# Editing a minibinder against an MmcQ/YjbR family protein

The target, an MmcQ/YjbR family DNA-binding protein from Bacteroidota: MTYEAFKLHALRLPHAWPDFPFNSHTLAVKVGAKVFALTDSLTFDFINLKCKPETSLVLQAKYEGIKPAFHMNKKHWISVYINAGISDALIVSLMQDSYSLVYSTIPKKDISGLQQDSRTLKI

The starting 90-residue binder: NSGNLTPKEKAMKMRIIQMLQEIAQELSAKGKLSLEEKQQVMALYMLYDEVQNSDDFDEILEMLAKALGEAGMTEDYKKIMAEVEKMAAQ

Computed backbone of the complex, before any changes:
């Protein structure tokens, strides 16, 4: 997985937009005000994604390149290391799952605002 | 804690968010970061995002302790908690 391929897969998701919250190279891919993917755009060593707790444990046990990043009640993040034997197809699937988890938490009133804002975002 | 913040808790939450952002910006400004330092920057952003989206102050304190502890940022946690405790006593 290259950074450009990752970025293409992430930004194709409905209403996804890029943010650089702390510096020029910490990429946060968001839907609304919520982030579903994080990475360093300069070095692209790993991607941080939201994940269900039970799925996170299974993935960590199966893949040495998948490590815990944030674990709090229902709020779980994993780190997926690039070049650690994890297929591009799995990375894309995990990214889509993270997006779906985050999207499901957006209140219906805010979904309407997303549709308006997506027309002002230019990739 | 039912997900409503008191005015004092809102002020403490805003201060926590500000301090997390300041720590992350300072760490990011060091130039070339190690893999561990990159993980710390990402841990700070994940924590920053989850704190912003929480209306449960006990959850915020729990997230802060766990995330900064796991990131090896115990001194930064102590600084944040000292400020929070100071505000709580006002």
């Amino acid at each position: 997985m290259t950074y450009e391929a990752f970025k293409l897969h992430a930004l194709r998701l409905p209403h996804a937009w890029p943010d650089f919250p702390f510096n020029s190279h910490t990429l946060a891919v968001k839907v609304g005000a919520k982030v579903f993917a994080l990475t360093d755009s300069l070095t692209f060593d790993f991607i941080n994604l939201k994940c269900k707790p039970e799925t996170s444990l299974v993935l960590q046990a199966k893949y040495e390149g998948i490590k815990p990043a944030f674990h709090m009640n229902k709020k779980h993040w994993i780190s997926v290391y690039i070049n650690a034997g994890i297929s591009d197809a799995l990375i894309v699937s995990l990214m889509q799952d993270s997006y779906s988890l985050v999207y499901s938490t957006i209140p219906k009133k805010d979904i309407s605002g997303l549709q308006q804002d997506s027309r002002t975002l230019k990739i | 804690n039912s997900g409503n913040l008191t005015p004092k808790e809102k002020a403490m939450k805003m201060r926590i968010i500000q301090m997390l952002q300041e720590i992350a910006q300072e760490l990011s400004a060091k130039g070339k970061l190690s893999l561990e330092e990159k993980q710390q920057v990402m841990a700070l952003y994940m924590l920053y995002d989850e704190v912003q989206n929480s209306d449960d102050f006990d959850e915020i304190l729990e997230m802060l302790a766990k995330a900064l502890g796991e990131a090896g940022m115990t001194e930064d946690y102590k600084k944040i908690m000292a400020e929070v405790e100071k505000m709580a006593a006002q």

The binder's second helix lies across the target's strands and loops. Binder M42, Y45 and M46 cover a largely hydrophobic patch that includes target F22, L38, F46 and W77, while binder K38, Q39 and E50 make polar contacts. Helix 1 meets target F22 and N23, and helix 3 meets the target's F70 loop.

Every binding verdict here rests on a predicted structure, so structures and outcomes alike are computed, not measured. Each mutant edits the baseline, the best design so far, and only improvements carry forward. Residues are the binder's unless labelled as the target's.

## Mutant 1

Q: Is predicted binding worse or better with M to W at position 42 and Y to E at 48?

A: Far worse. No reliable placement emerges. Tryptophan may crowd the site by target T39 and F46, or glutamate may suit target F22 poorly.

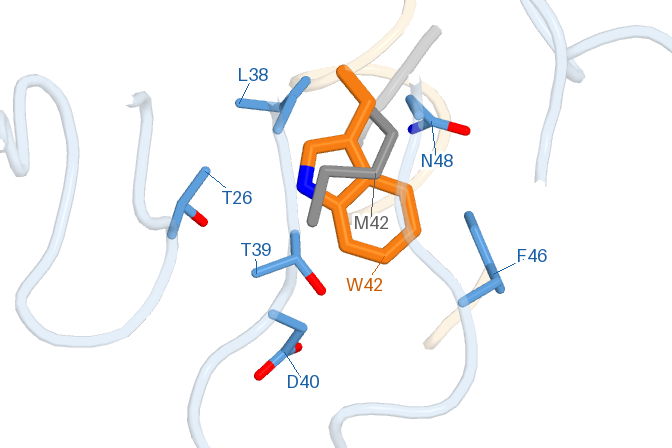
M to W at 42 (old gray, new orange) near target T39 and F46 (blue). Throughout, dashed lines are the polar contacts of just the one model drawn; the text goes by what most predictions agree on, which may be fewer bonds.

## Mutant 2

Q: Is the binder predicted to be worse than the baseline after Q to L at position 21 and E to I at 62?

A: No, about the same. Leucine keeps glutamine's contact with target F22. Position 62 lets go of target M72, suggesting that contact is dispensable.

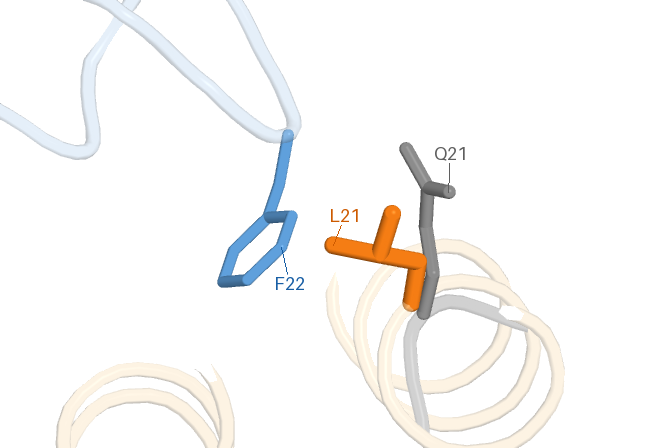
Q to L at 21 beside target F22.

## Mutant 3

Q: Could S to Q at position 28 and L to Y at 35 weaken the interaction?

A: Yes, weakening is predicted. Q28 still hydrogen-bonds to target N23, but Y35 loses leucine's contacts with target D45 and F46. M46 and L47 also leave target F70.

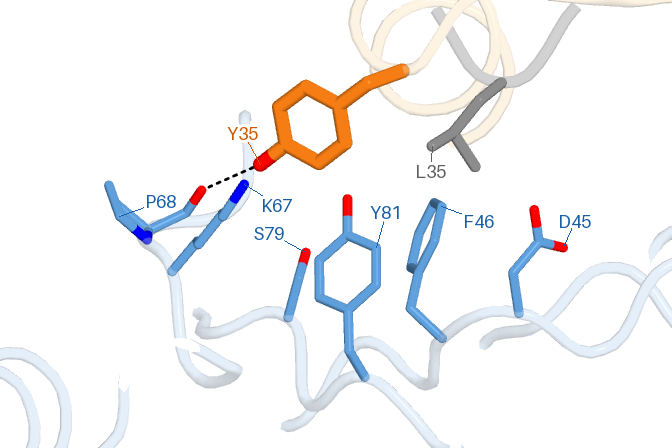
L to Y at 35 near target F46 and Y81.

## Mutant 4

Q: Is predicted binding worse or better with D to E at position 49 and E to I at 50?

A: Neither; about unchanged. E49 gains a salt bridge to target K30, perhaps offsetting those position 50 loses with target K50 and K75.

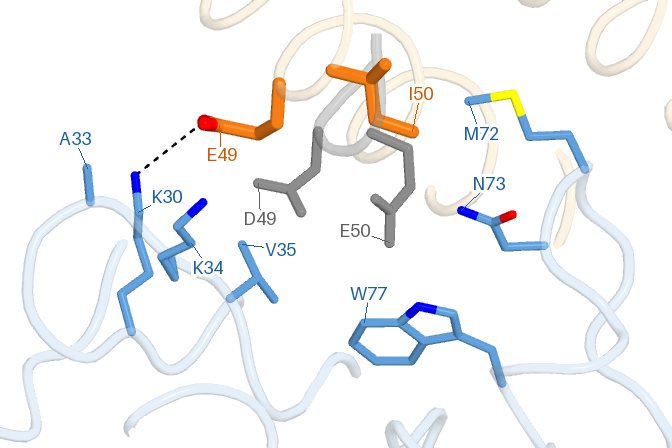
D to E at 49 and E to I at 50 near target K30 and M72.

## Mutant 5

Q: Is the binder predicted to be worse after Q to R at position 39 and K to E at 66?

A: No, about the same. R39 loses a hydrogen bond to target S79 but keeps one to target Y81, and E66 still touches target M72.

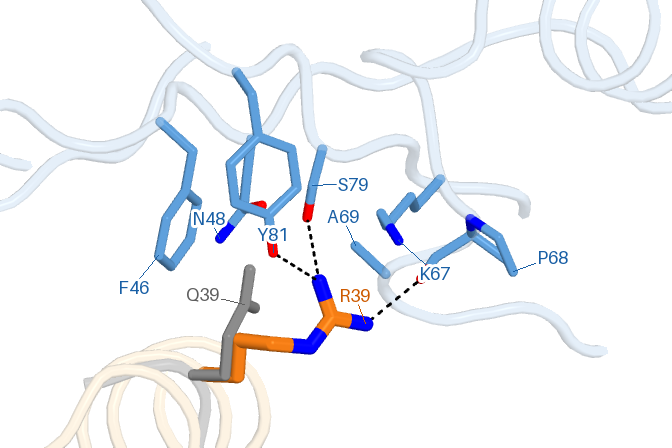
Q to R at 39 near target S79 and Y81.

## Mutant 6

Q: Could K to R at position 38, M to S at 46 and E to M at 50 weaken the interaction?

A: Yes, weakening is expected. Arginine preserves lysine's polar contacts, so the likelier costs are small serine's lost hydrophobic packing and position 50's lost salt bridges.

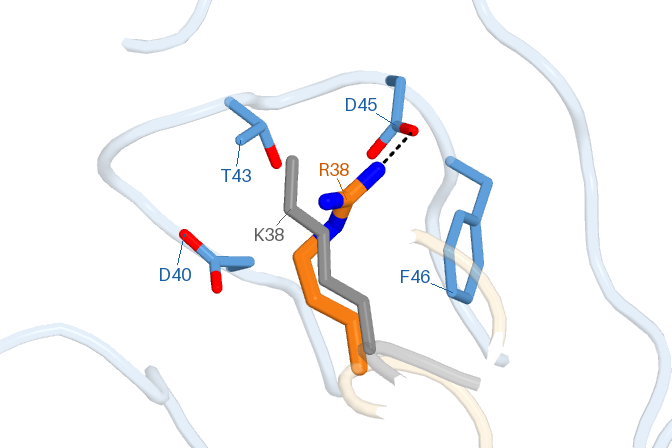
K to R at 38 near target T43 and D45.

## Mutant 7

Q: Is predicted binding worse or better with A to G at position 24 and D to E at 49?

A: Better, making this the baseline. Glycine only grazes target F22, while the longer E49 trades contact with target V35 for a salt bridge to target K30. Either edit could be responsible.

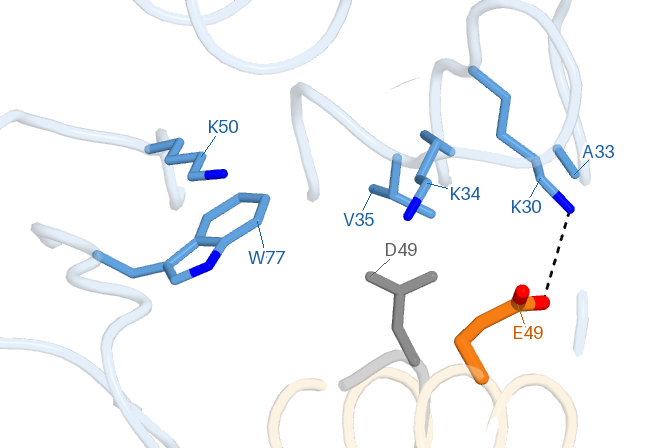
D to E at 49 near target K30 and V35.

## Mutant 8

Q: Is the binder predicted to be worse than this baseline after Q to K at position 39 and V to M at 41?

A: Yes, worse. Lysine loses glutamine's hydrogen bonds to target N48, S79 and Y81, a plausible cost. M41 keeps target F22 but leaves target T26.

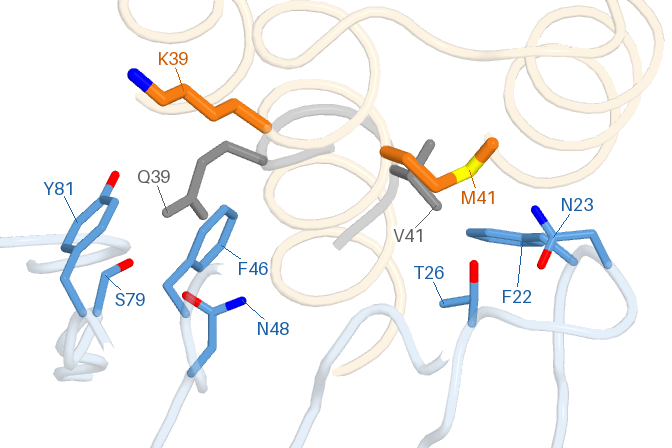
Q to K at 39 and V to M at 41 near target F22 and F46.

## Mutant 9

Q: Could Q to R at position 39 and Y to R at 45 weaken the interaction?

A: Yes, a large loss is predicted. Mutant 5 tolerates R39, so suspicion falls on R45, which replaces tyrosine's hydrogen bond to target K30 with a nearby like charge.

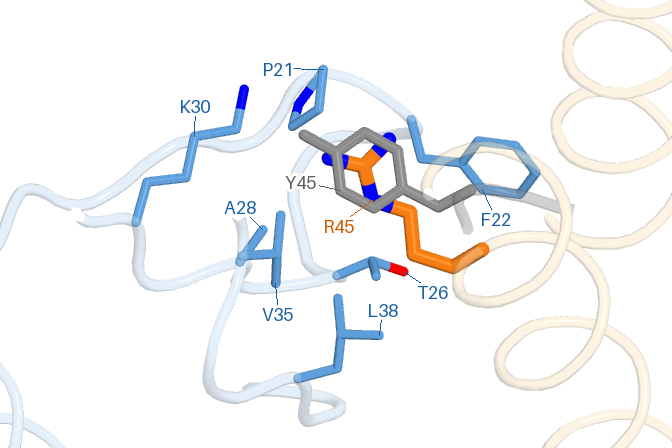
Y to R at 45 near target F22 and K30.

## Mutant 10

Q: Is predicted binding worse or better with K to T at position 38 and L to I at 44?

A: Worse. Short, neutral threonine loses the salt bridge to target D45 and the hydrogen bond to target T43. Position 44 still touches target F22.

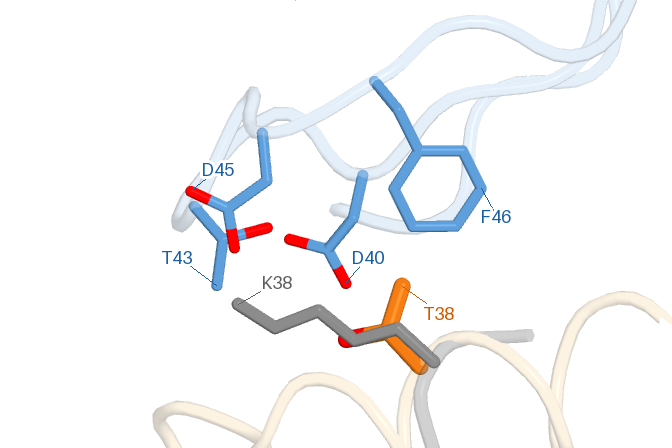
K to T at 38 near target T43 and D45.

## Mutant 11

Q: Is the binder predicted to be worse after K to Y at position 38 and L to H at 47?

A: Yes, far worse, with no dependable docking. Baseline L47 only brushes the target, so replacing the lysine paired with target D45 may matter more.

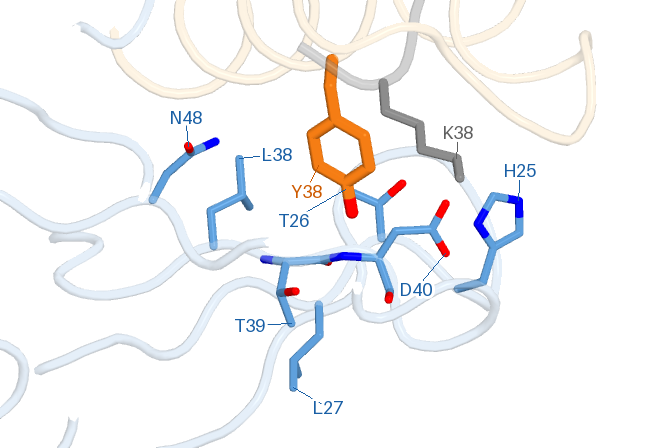
K to Y at 38 with target T26 and D40.

## Mutant 12

Q: Could Y to H at position 45, M to N at 46 and E to D at 50 weaken the interaction?

A: Yes, severe weakening is expected. The binder shifts, and positions 45 and 46 both leave target V35 and L38. Smaller polar residues probably cover this greasy patch poorly. The salt bridge to target K75 also disappears.

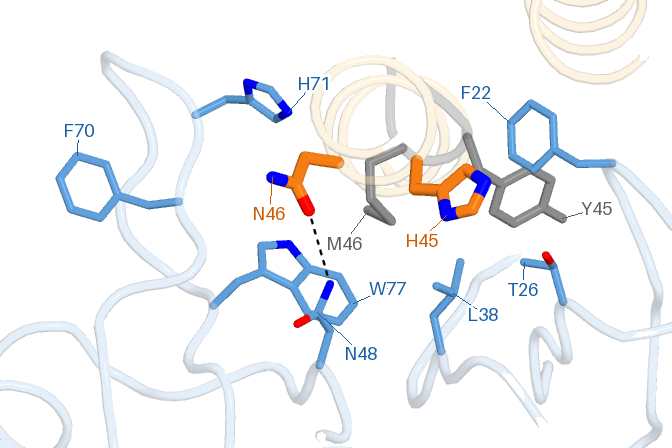
Y to H at 45 and M to N at 46 near target F22 and H71.

## Mutant 13

Q: Is predicted binding worse or better with E to D at position 49 and K to Q at 66?

A: Better, so both carry forward. Their own contacts don't explain it: either acid pairs with target K30, and position 66 has no stable partner. Elsewhere, A43, E70 and A71 gain contact with target H71.

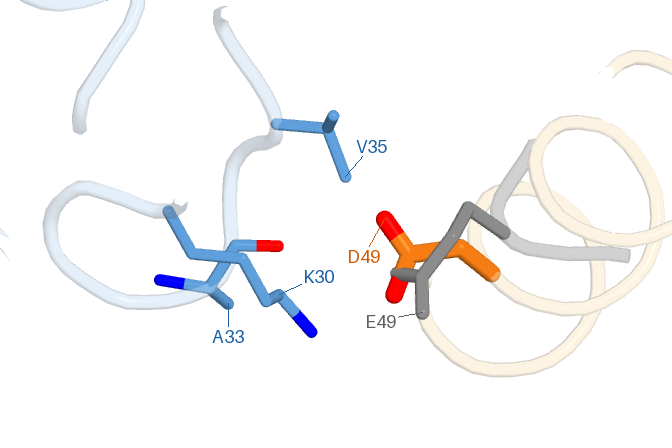
E to D at 49 near target K30.

## Mutant 14

Q: Is the binder predicted to be worse after Q to T at position 40 and L to I at 44?

A: Yes, worse. T40 loses target H71, and I44 now only skims target F22. Both new residues branch near the backbone, which helices generally disfavor.

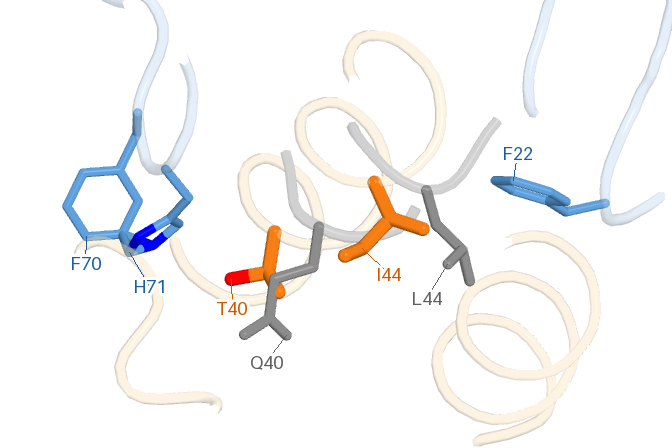
Q to T at 40 and L to I at 44 near target H71 and F22.

## Mutant 15

Q: Could S to F at position 28, K to M at 38 and Y to W at 45 weaken the interaction?

A: Yes, predicted binding falls sharply, and the placement is uncertain. Possible causes include losing lysine's charge and tyrosine's hydrogen bonds to target D19 and K30.

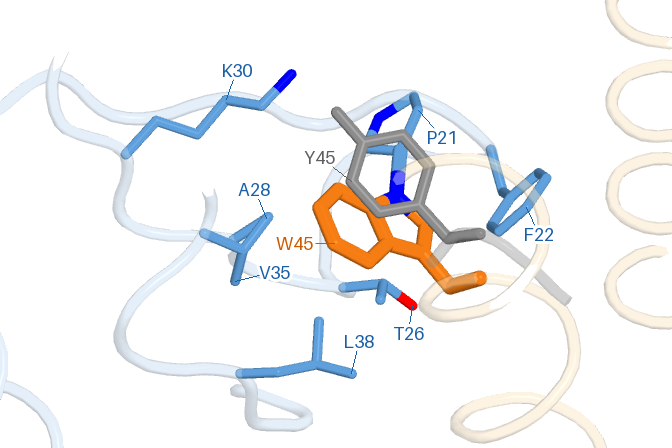
Y to W at 45 with target F22 and K30.

## Mutant 16

Q: Is predicted binding worse or better with V to W at position 41, Y to W at 45 and Y to V at 48?

A: Far worse. The binder moves, perhaps to fit the bulky tryptophans. Position 41 leaves target F22, and position 45 loses its hydrogen bonds.

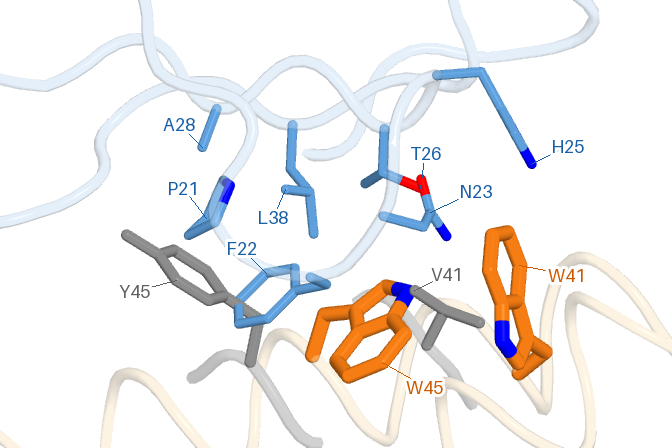
V to W at 41 and Y to W at 45 near target F22 and N23.

## Mutant 17

Q: Is the binder predicted to be worse after Q to F at position 21, D to R at 49 and A to Y at 71?

A: No, better, and this becomes the baseline. F21 rests against target F22, which glutamine hardly reaches, and Y71 keeps contact with target H71. R49 gives up the salt bridge and sits near positive target K30, but hydrogen-bonds to target A33's backbone and touches target V35. No edit earns the credit alone.

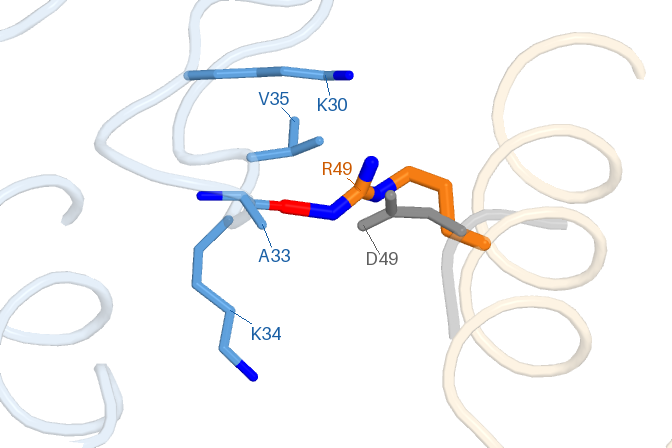
D to R at 49 near target K30, A33 and V35.

## Mutant 18

Q: Could F to Q at position 21 and Y to M at 45 weaken the interaction?

A: Yes, a large drop is expected. Q21 makes only faint contact with target F22. Methionine keeps hydrophobic contacts but cannot replace tyrosine's hydrogen bonds to target D19 and K30.

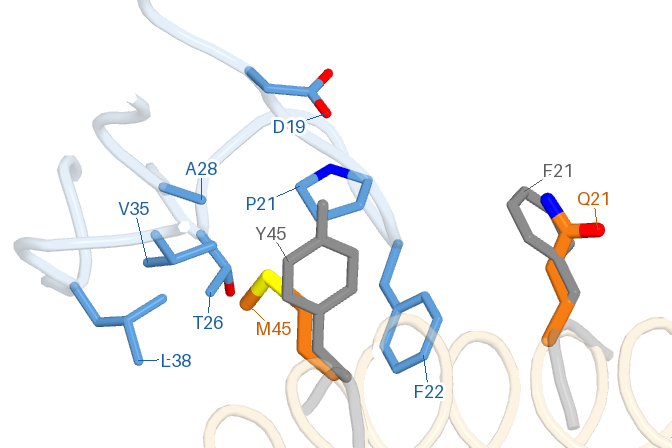
F to Q at 21 and Y to M at 45 near target D19 and F22.

## What this target wants

The best design is mutant 17, predicted to bind far better than the start through a confidently modelled interface. Its new residues are F21, G24, R49, Q66 and Y71.

Its sequence: NSGNLTPKEKAMKMRIIQMLFEIGQELSAKGKLSLEEKQQVMALYMLYREVQNSDDFDEILEMLAQALGEYGMTEDYKKIMAEVEKMAAQ

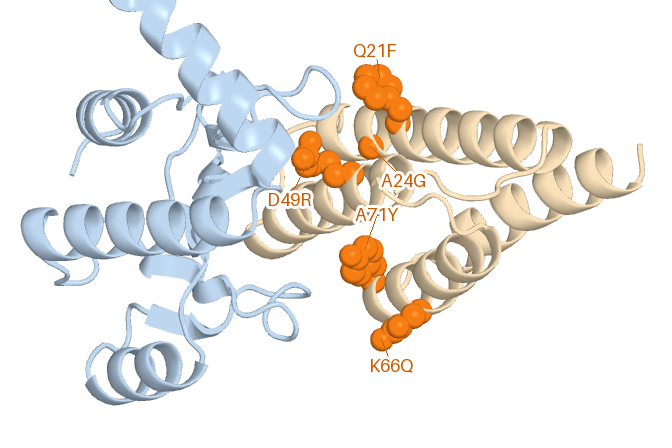
The final complex, with the target pale blue, the binder pale orange and side chains changed from the start as orange spheres.

The predictions favor an interface carried by helix 2. They favor tyrosine at 45, whose ring meets target P21 and F22 while it hydrogen-bonds to target D19 and K30. They also favor a positive side chain at 38 for target D45, a hydrogen-bonding glutamine at 39, and flexible, hydrophobic methionines at 42 and 46. Nonpolar or aromatic residues at 21, 41, 44 and 48 surround target F22, while position 49 accepts either charge.

The predictions disfavor replacing Y45, removing the charge at 38, putting small polar residues at 46 or isoleucine at 44, and adding tryptophans to the middle of helix 2. Every mutant combines edits, so these preferences remain inferences.